Client: Which surface does this 76-residue minibinder cover on its target, a type II toxin-antitoxin system RelE/ParE family toxin from Thermomonosporaceae?

Target: MPDHLVVARSLRLQIASMAPHYRTAIQLVIMSLLSDPIPPDAKPLGIEDLEHAHYTVTRDDVTVYYLVMGETVVINNAHPDS

Starting binder: MSSDNGENGAIEKMSDAELNYEVGIHKKRARGLAEEFPQFRDEIEEALREADRAEDPREKYKILIDMISKVLVELQ

Consultant: It covers a face of the target's strands, with neighboring loops and part of a helix, mainly using its second and fourth helices. Every structure and binding outcome here is computed, with nothing measured.

Client: Binder E36 rests against target R9 and S10, hydrogen bonding to their backbone and the S10 side chain. Which binds more strongly, the E36L mutant or the start?

Consultant: The start is predicted to be far stronger. The mutant has no reliable pose, probably because leucine cannot accept those hydrogen bonds.

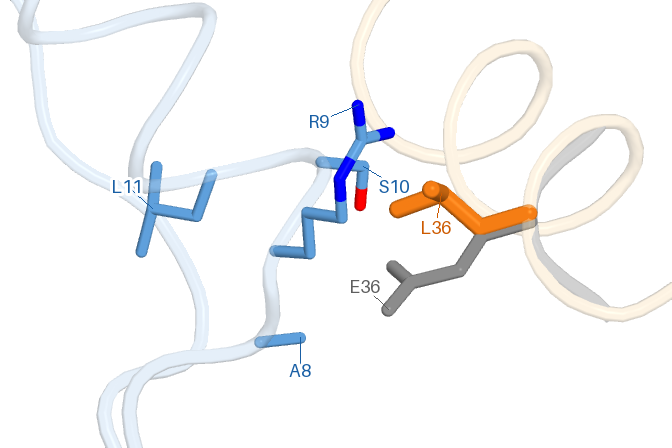
E36L overlaid on the starting pose, with the old side chain gray, the new one orange, and target A8, R9, S10 and L11 blue. Dashes in these pictures mark polar contacts in a single prediction; the discussion ignores those that don't recur across predictions.

Client: Would E36H, putting a polar ring at that same R9 and S10 contact, hurt binding?

Consultant: Yes, it's predicted to hurt badly, leaving the binder's placement uncertain. Histidine can hydrogen bond, but presumably cannot reproduce the carboxylate's charge and geometry.

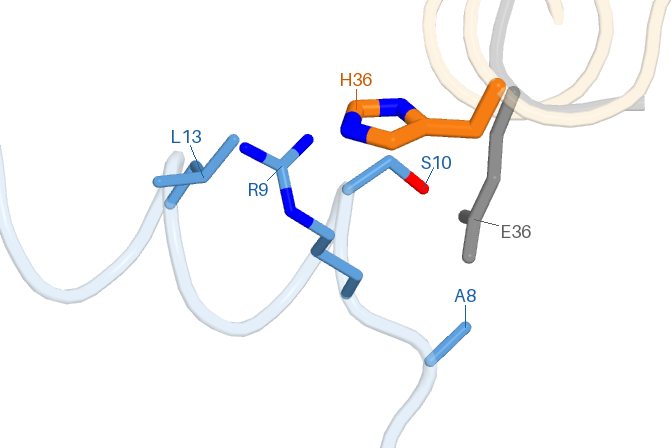
E36H overlaid on the starting pose near target R9, S10 and L13.

Client: How should E36Y, replacing the same glutamate, rank against the start?

Consultant: Far below it in predicted binding, again without a dependable pose. Together, these mutants suggest that the backbone at the beginning of the target's helix favors a negatively charged acceptor. E36 stays.

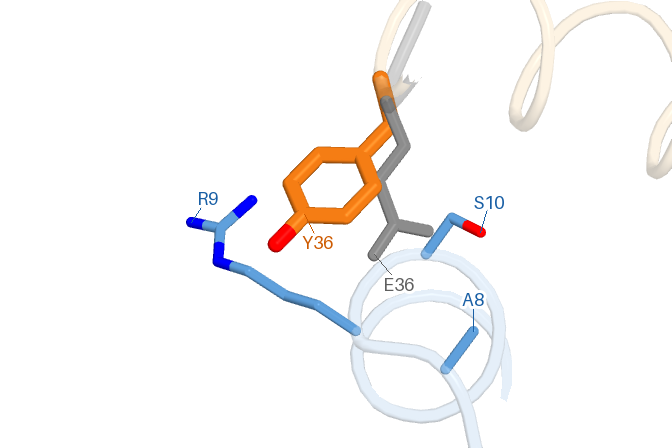
E36Y overlaid on the starting pose beside target A8, R9 and S10.

Client: Binder I25 leans on target H79. With I25F, would binding suffer?

Consultant: Yes, predicted binding suffers greatly, so the start remains the current lead. Phenylalanine may fit poorly, but with no trustworthy pose, the contacts cannot say why.

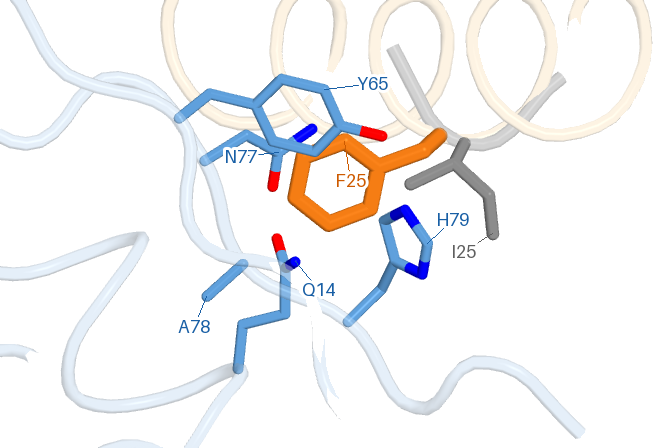
I25F overlaid on the starting pose near target Q14, Y65, N77 and H79.

Client: The binder's last residue, Q76, lies against target V6 and M69. What's the outcome of Q76E?

Consultant: No meaningful shift is predicted. Glutamate keeps V6 but loses M69, while binder S69 and V73 lose packing against target H54 and H52, respectively. Those contacts seem forgiving. The edit isn't kept.

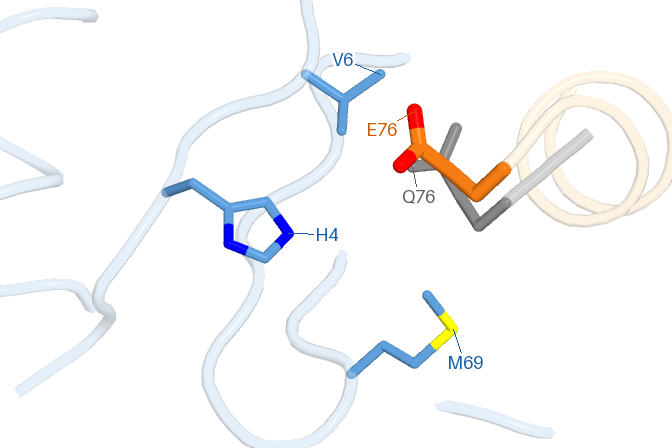
Q76E with target H4, V6 and M69.

Client: Binder D66, in the fourth helix, touches target L50. Following D66K, how does the binder compare?

Consultant: It's predicted to bind far better and becomes the current lead. Lysine packs against target I47 and L50 and forms a salt bridge with D49. Its long, positive side chain likely suits this partly greasy, acidic loop better than aspartate does. Elsewhere, binder Q76 gains target V74, and binder I65 loses target L45.

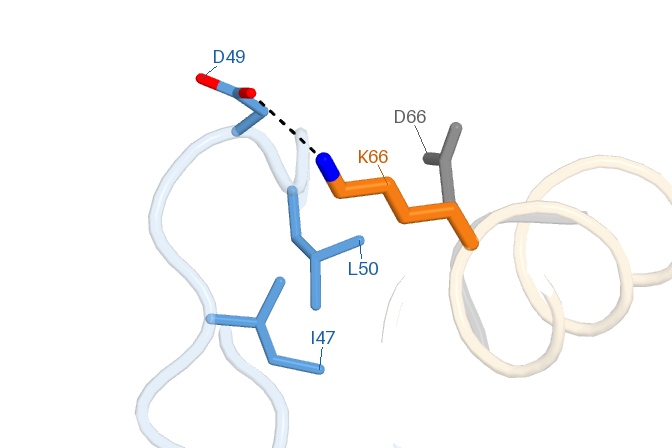
D66K with target I47, D49 and L50.

Client: Back to binder I25, against target H79. Which binds more strongly, I25W or the current lead?

Consultant: The mutant appears stronger in the predictions, so I25W joins D66K. Tryptophan contacts target Q14, M18, H79 and P80, and gains a backbone hydrogen bond with N77, although binder E22 now sits near the like-charged target D81. Given phenylalanine's result, aromatic character alone isn't enough; tryptophan's particular shape and hydrogen bonding may be what count.

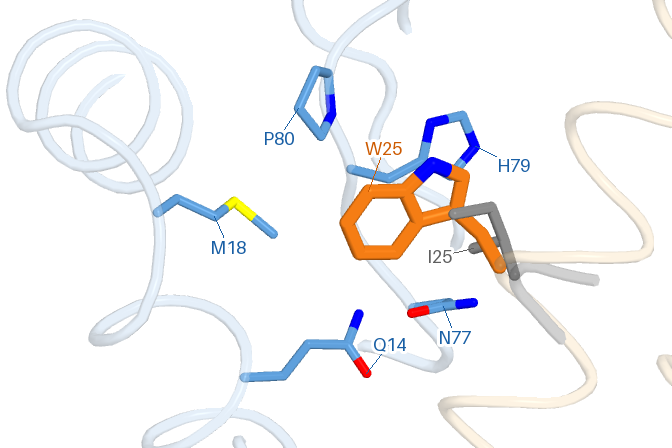
I25W among target Q14, M18, N77, H79 and P80.

Client: Binder L72 sits on target V74 and N76. Would L72A hurt?

Consultant: No, no real effect is expected. Alanine only grazes target L67, V74 and N76, and losses elsewhere include binder I11's backbone hydrogen bond to target L45. Leucine's bulk seems dispensable, though the current lead keeps it.

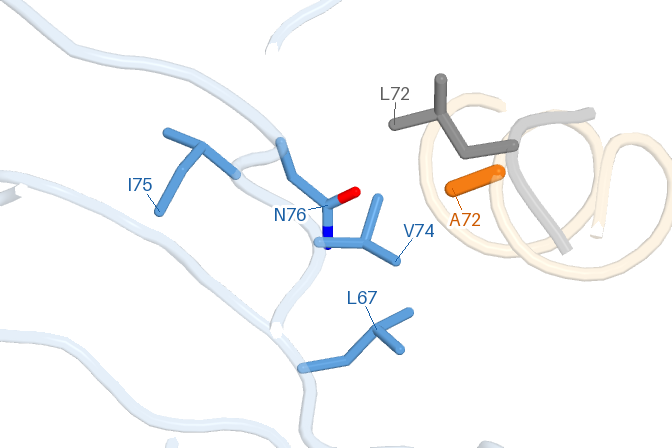
L72A facing target L67, V74 and N76.

Client: Binder S69 touches and hydrogen bonds to target H54. How should S69T rank?

Consultant: Level with the current lead, as modelled. Threonine preserves those contacts and adds a hydrogen bond to target N76 without evident benefit. Either small hydroxyl side chain seems adequate, and serine stays.

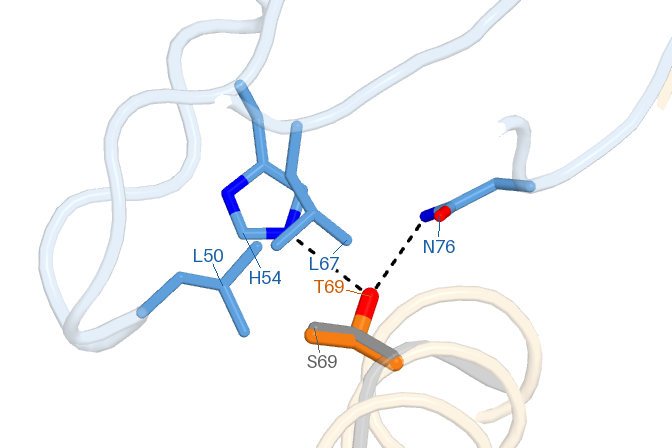
S69T with target L50, H54, L67 and N76.

Client: Binder M1 makes no lasting contact with the target. With M1E, would binding suffer?

Consultant: No, it's expected to hold steady, probably because glutamate doesn't engage the target either. Binder K28 gains contact with target Q14, but the edit isn't carried forward.

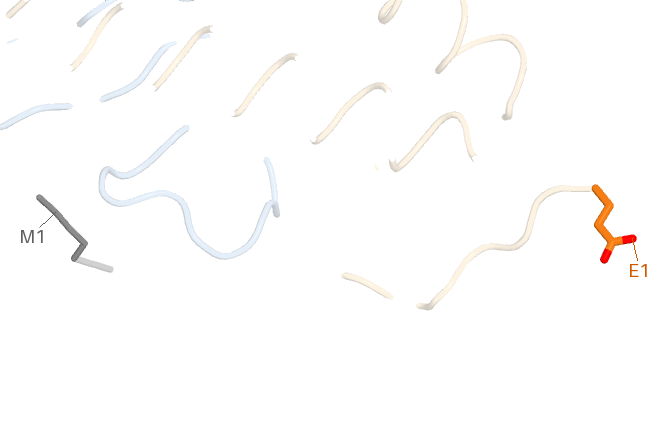
M1E, with the old binder overlaid on the new pose and no target residue close enough to draw.

Client: Binder Y61 packs against target L45 and I47. What's the outcome of Y61L?

Consultant: A predicted improvement, and the current lead takes it on. Leucine itself has no stable target contact. However, binder A10, Y21 and E22 gain packing against target L45, H79 and Y65, respectively, and E22 is no longer close to target D81. Binder H26 loses its hydrogen bond to target N77, and binder Q76 loses target V74. The smaller side chain may let the binder settle better overall.

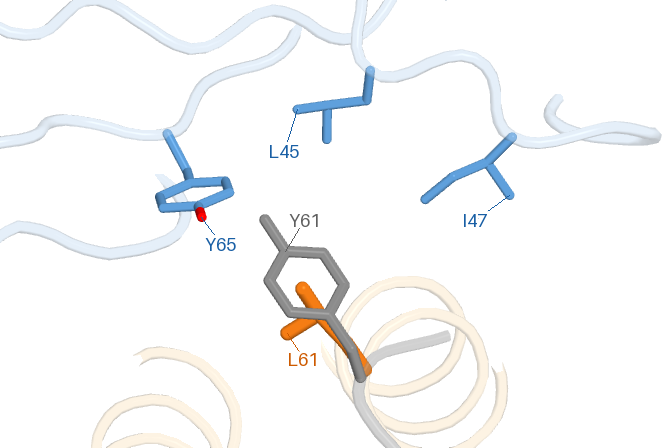
Y61L with target L45, I47 and Y65.

Client: Binder Y21 contacts target H79, D81 and S82 and hydrogen bonds to the P80 backbone. Following Y21T, how does the binder compare?

Consultant: It's predicted to bind comparably, so tyrosine stays. Threonine merely brushes target S82, and binder W25 loses target Q14 and M18. The contacts don't explain why these losses cost so little.

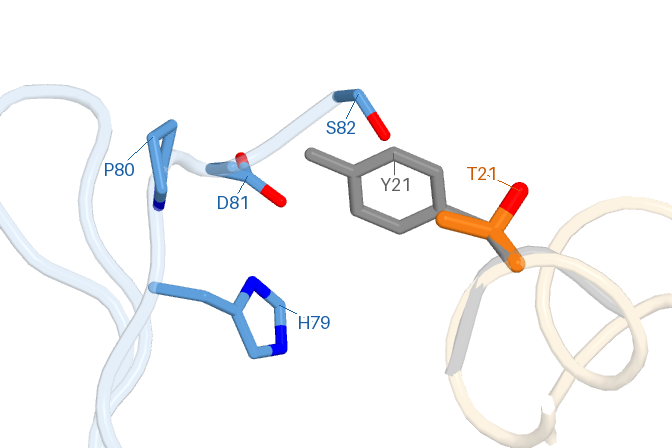
Y21T beside target H79, P80, D81 and S82.

Client: Returning to binder L72, on target V74 and N76, which binds more strongly, L72T or the current lead?

Consultant: Neither; their predicted binding is equivalent. Threonine trades that packing for a hydrogen bond to target N76, while binder S69 loses the bond it now has to that residue. As with alanine, the position seems tolerant. Leucine remains.

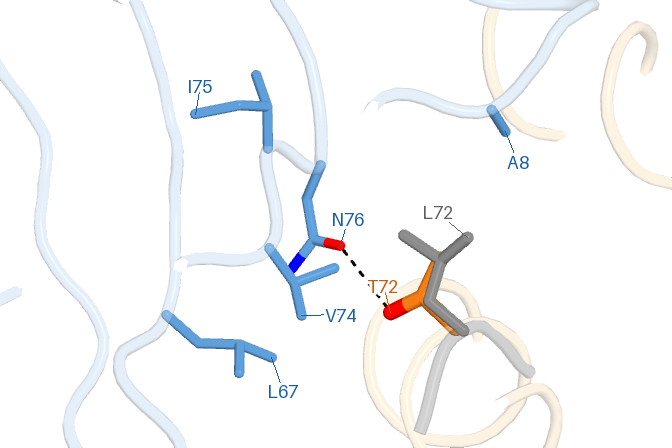
L72T near target L67, V74 and N76.

Client: Binder R29 lies along target L11 and N77, hydrogen bonding to S10 and the N76 backbone. Would R29M hurt?

Consultant: No, the predictions show no real effect. Methionine keeps the packing without the hydrogen bonds, and binder E36 loses packing against target S10. A long side chain may matter more here than charge. The current lead keeps arginine.

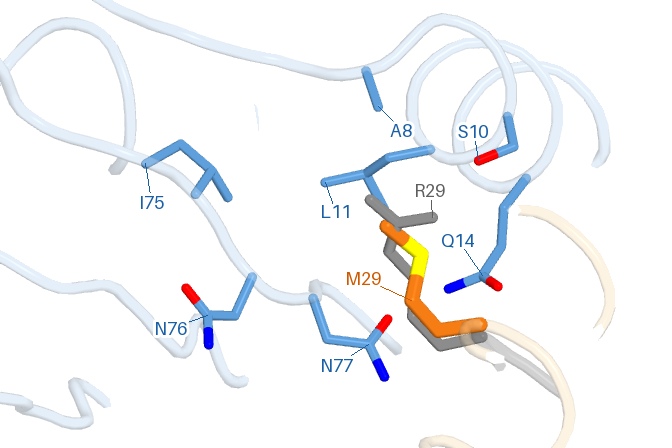
R29M among target S10, L11, N76 and N77.

Client: Binder S3, in the first helix, has no consistent target contact. How should S3A rank?

Consultant: Level with the current lead in predicted binding. Alanine also finds no regular partner, which likely explains the tie. The edit is left out.

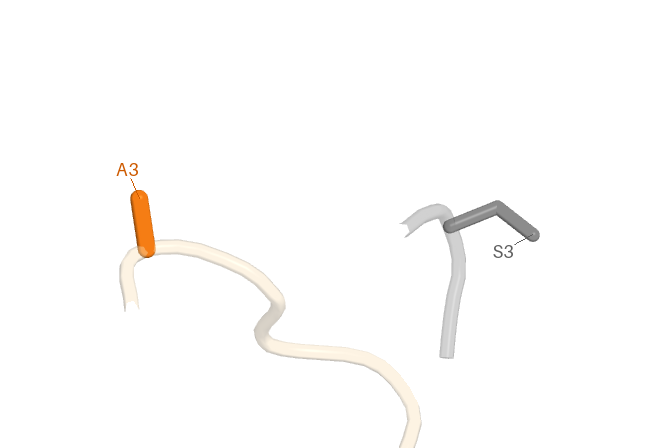
S3A, with the old binder overlaid on the new pose and no target residue near enough to show.

Client: Binder K28 only skims target Q14. With K28I, would binding suffer?

Consultant: No, computed binding holds steady. Isoleucine touches Q14 just as lightly, suggesting a peripheral position. Binder A10 gains contact with target K43, but the edit isn't kept.

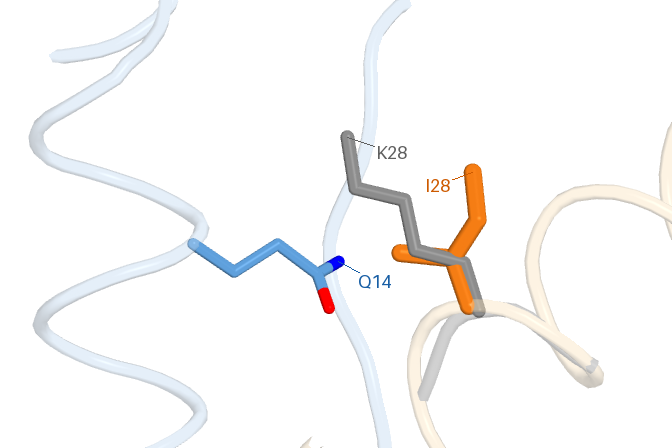
K28I beside target Q14.

Client: Which design ranks best overall?

Consultant: I25W/Y61L/D66K, which has a confidently modelled interface and is predicted to bind far better than the start.

Final binder: MSSDNGENGAIEKMSDAELNYEVGWHKKRARGLAEEFPQFRDEIEEALREADRAEDPREKLKILIKMISKVLVELQ

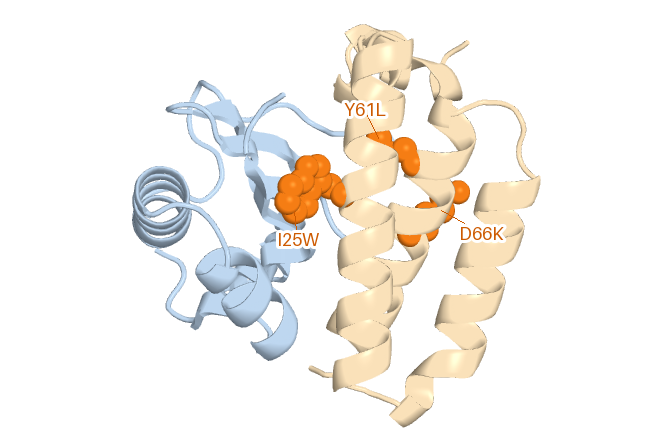
The final complex, with the target pale blue, the binder pale orange, and the I25W/Y61L/D66K side chains as orange spheres.

Client: What does this target want from a binder?

Consultant: On the binder's second helix, the predictions favor glutamate at 36, hydrogen bonding to target R9 and S10, and tryptophan at 25, spanning target Q14, M18, H79 and P80. On the fourth, they favor leucine over tyrosine at 61, apparently for indirect reasons, and lysine at 66, against target I47 and L50. That lysine's salt bridge to target D49 is absent from the final model, so its advantage may not depend on that pairing.

The final model also retains backbone hydrogen bonds from binder A10 and I11 to target P44 and L45, and nonpolar packing from binder I65, I68 and V73, though no edit tests those residues. Serine or threonine suits binder position 69, while 1, 3, 21, 28, 29, 72 and 76 tolerate the individual edits tried. The predictions argue against leucine, histidine or tyrosine at 36, phenylalanine at 25, and aspartate at 66.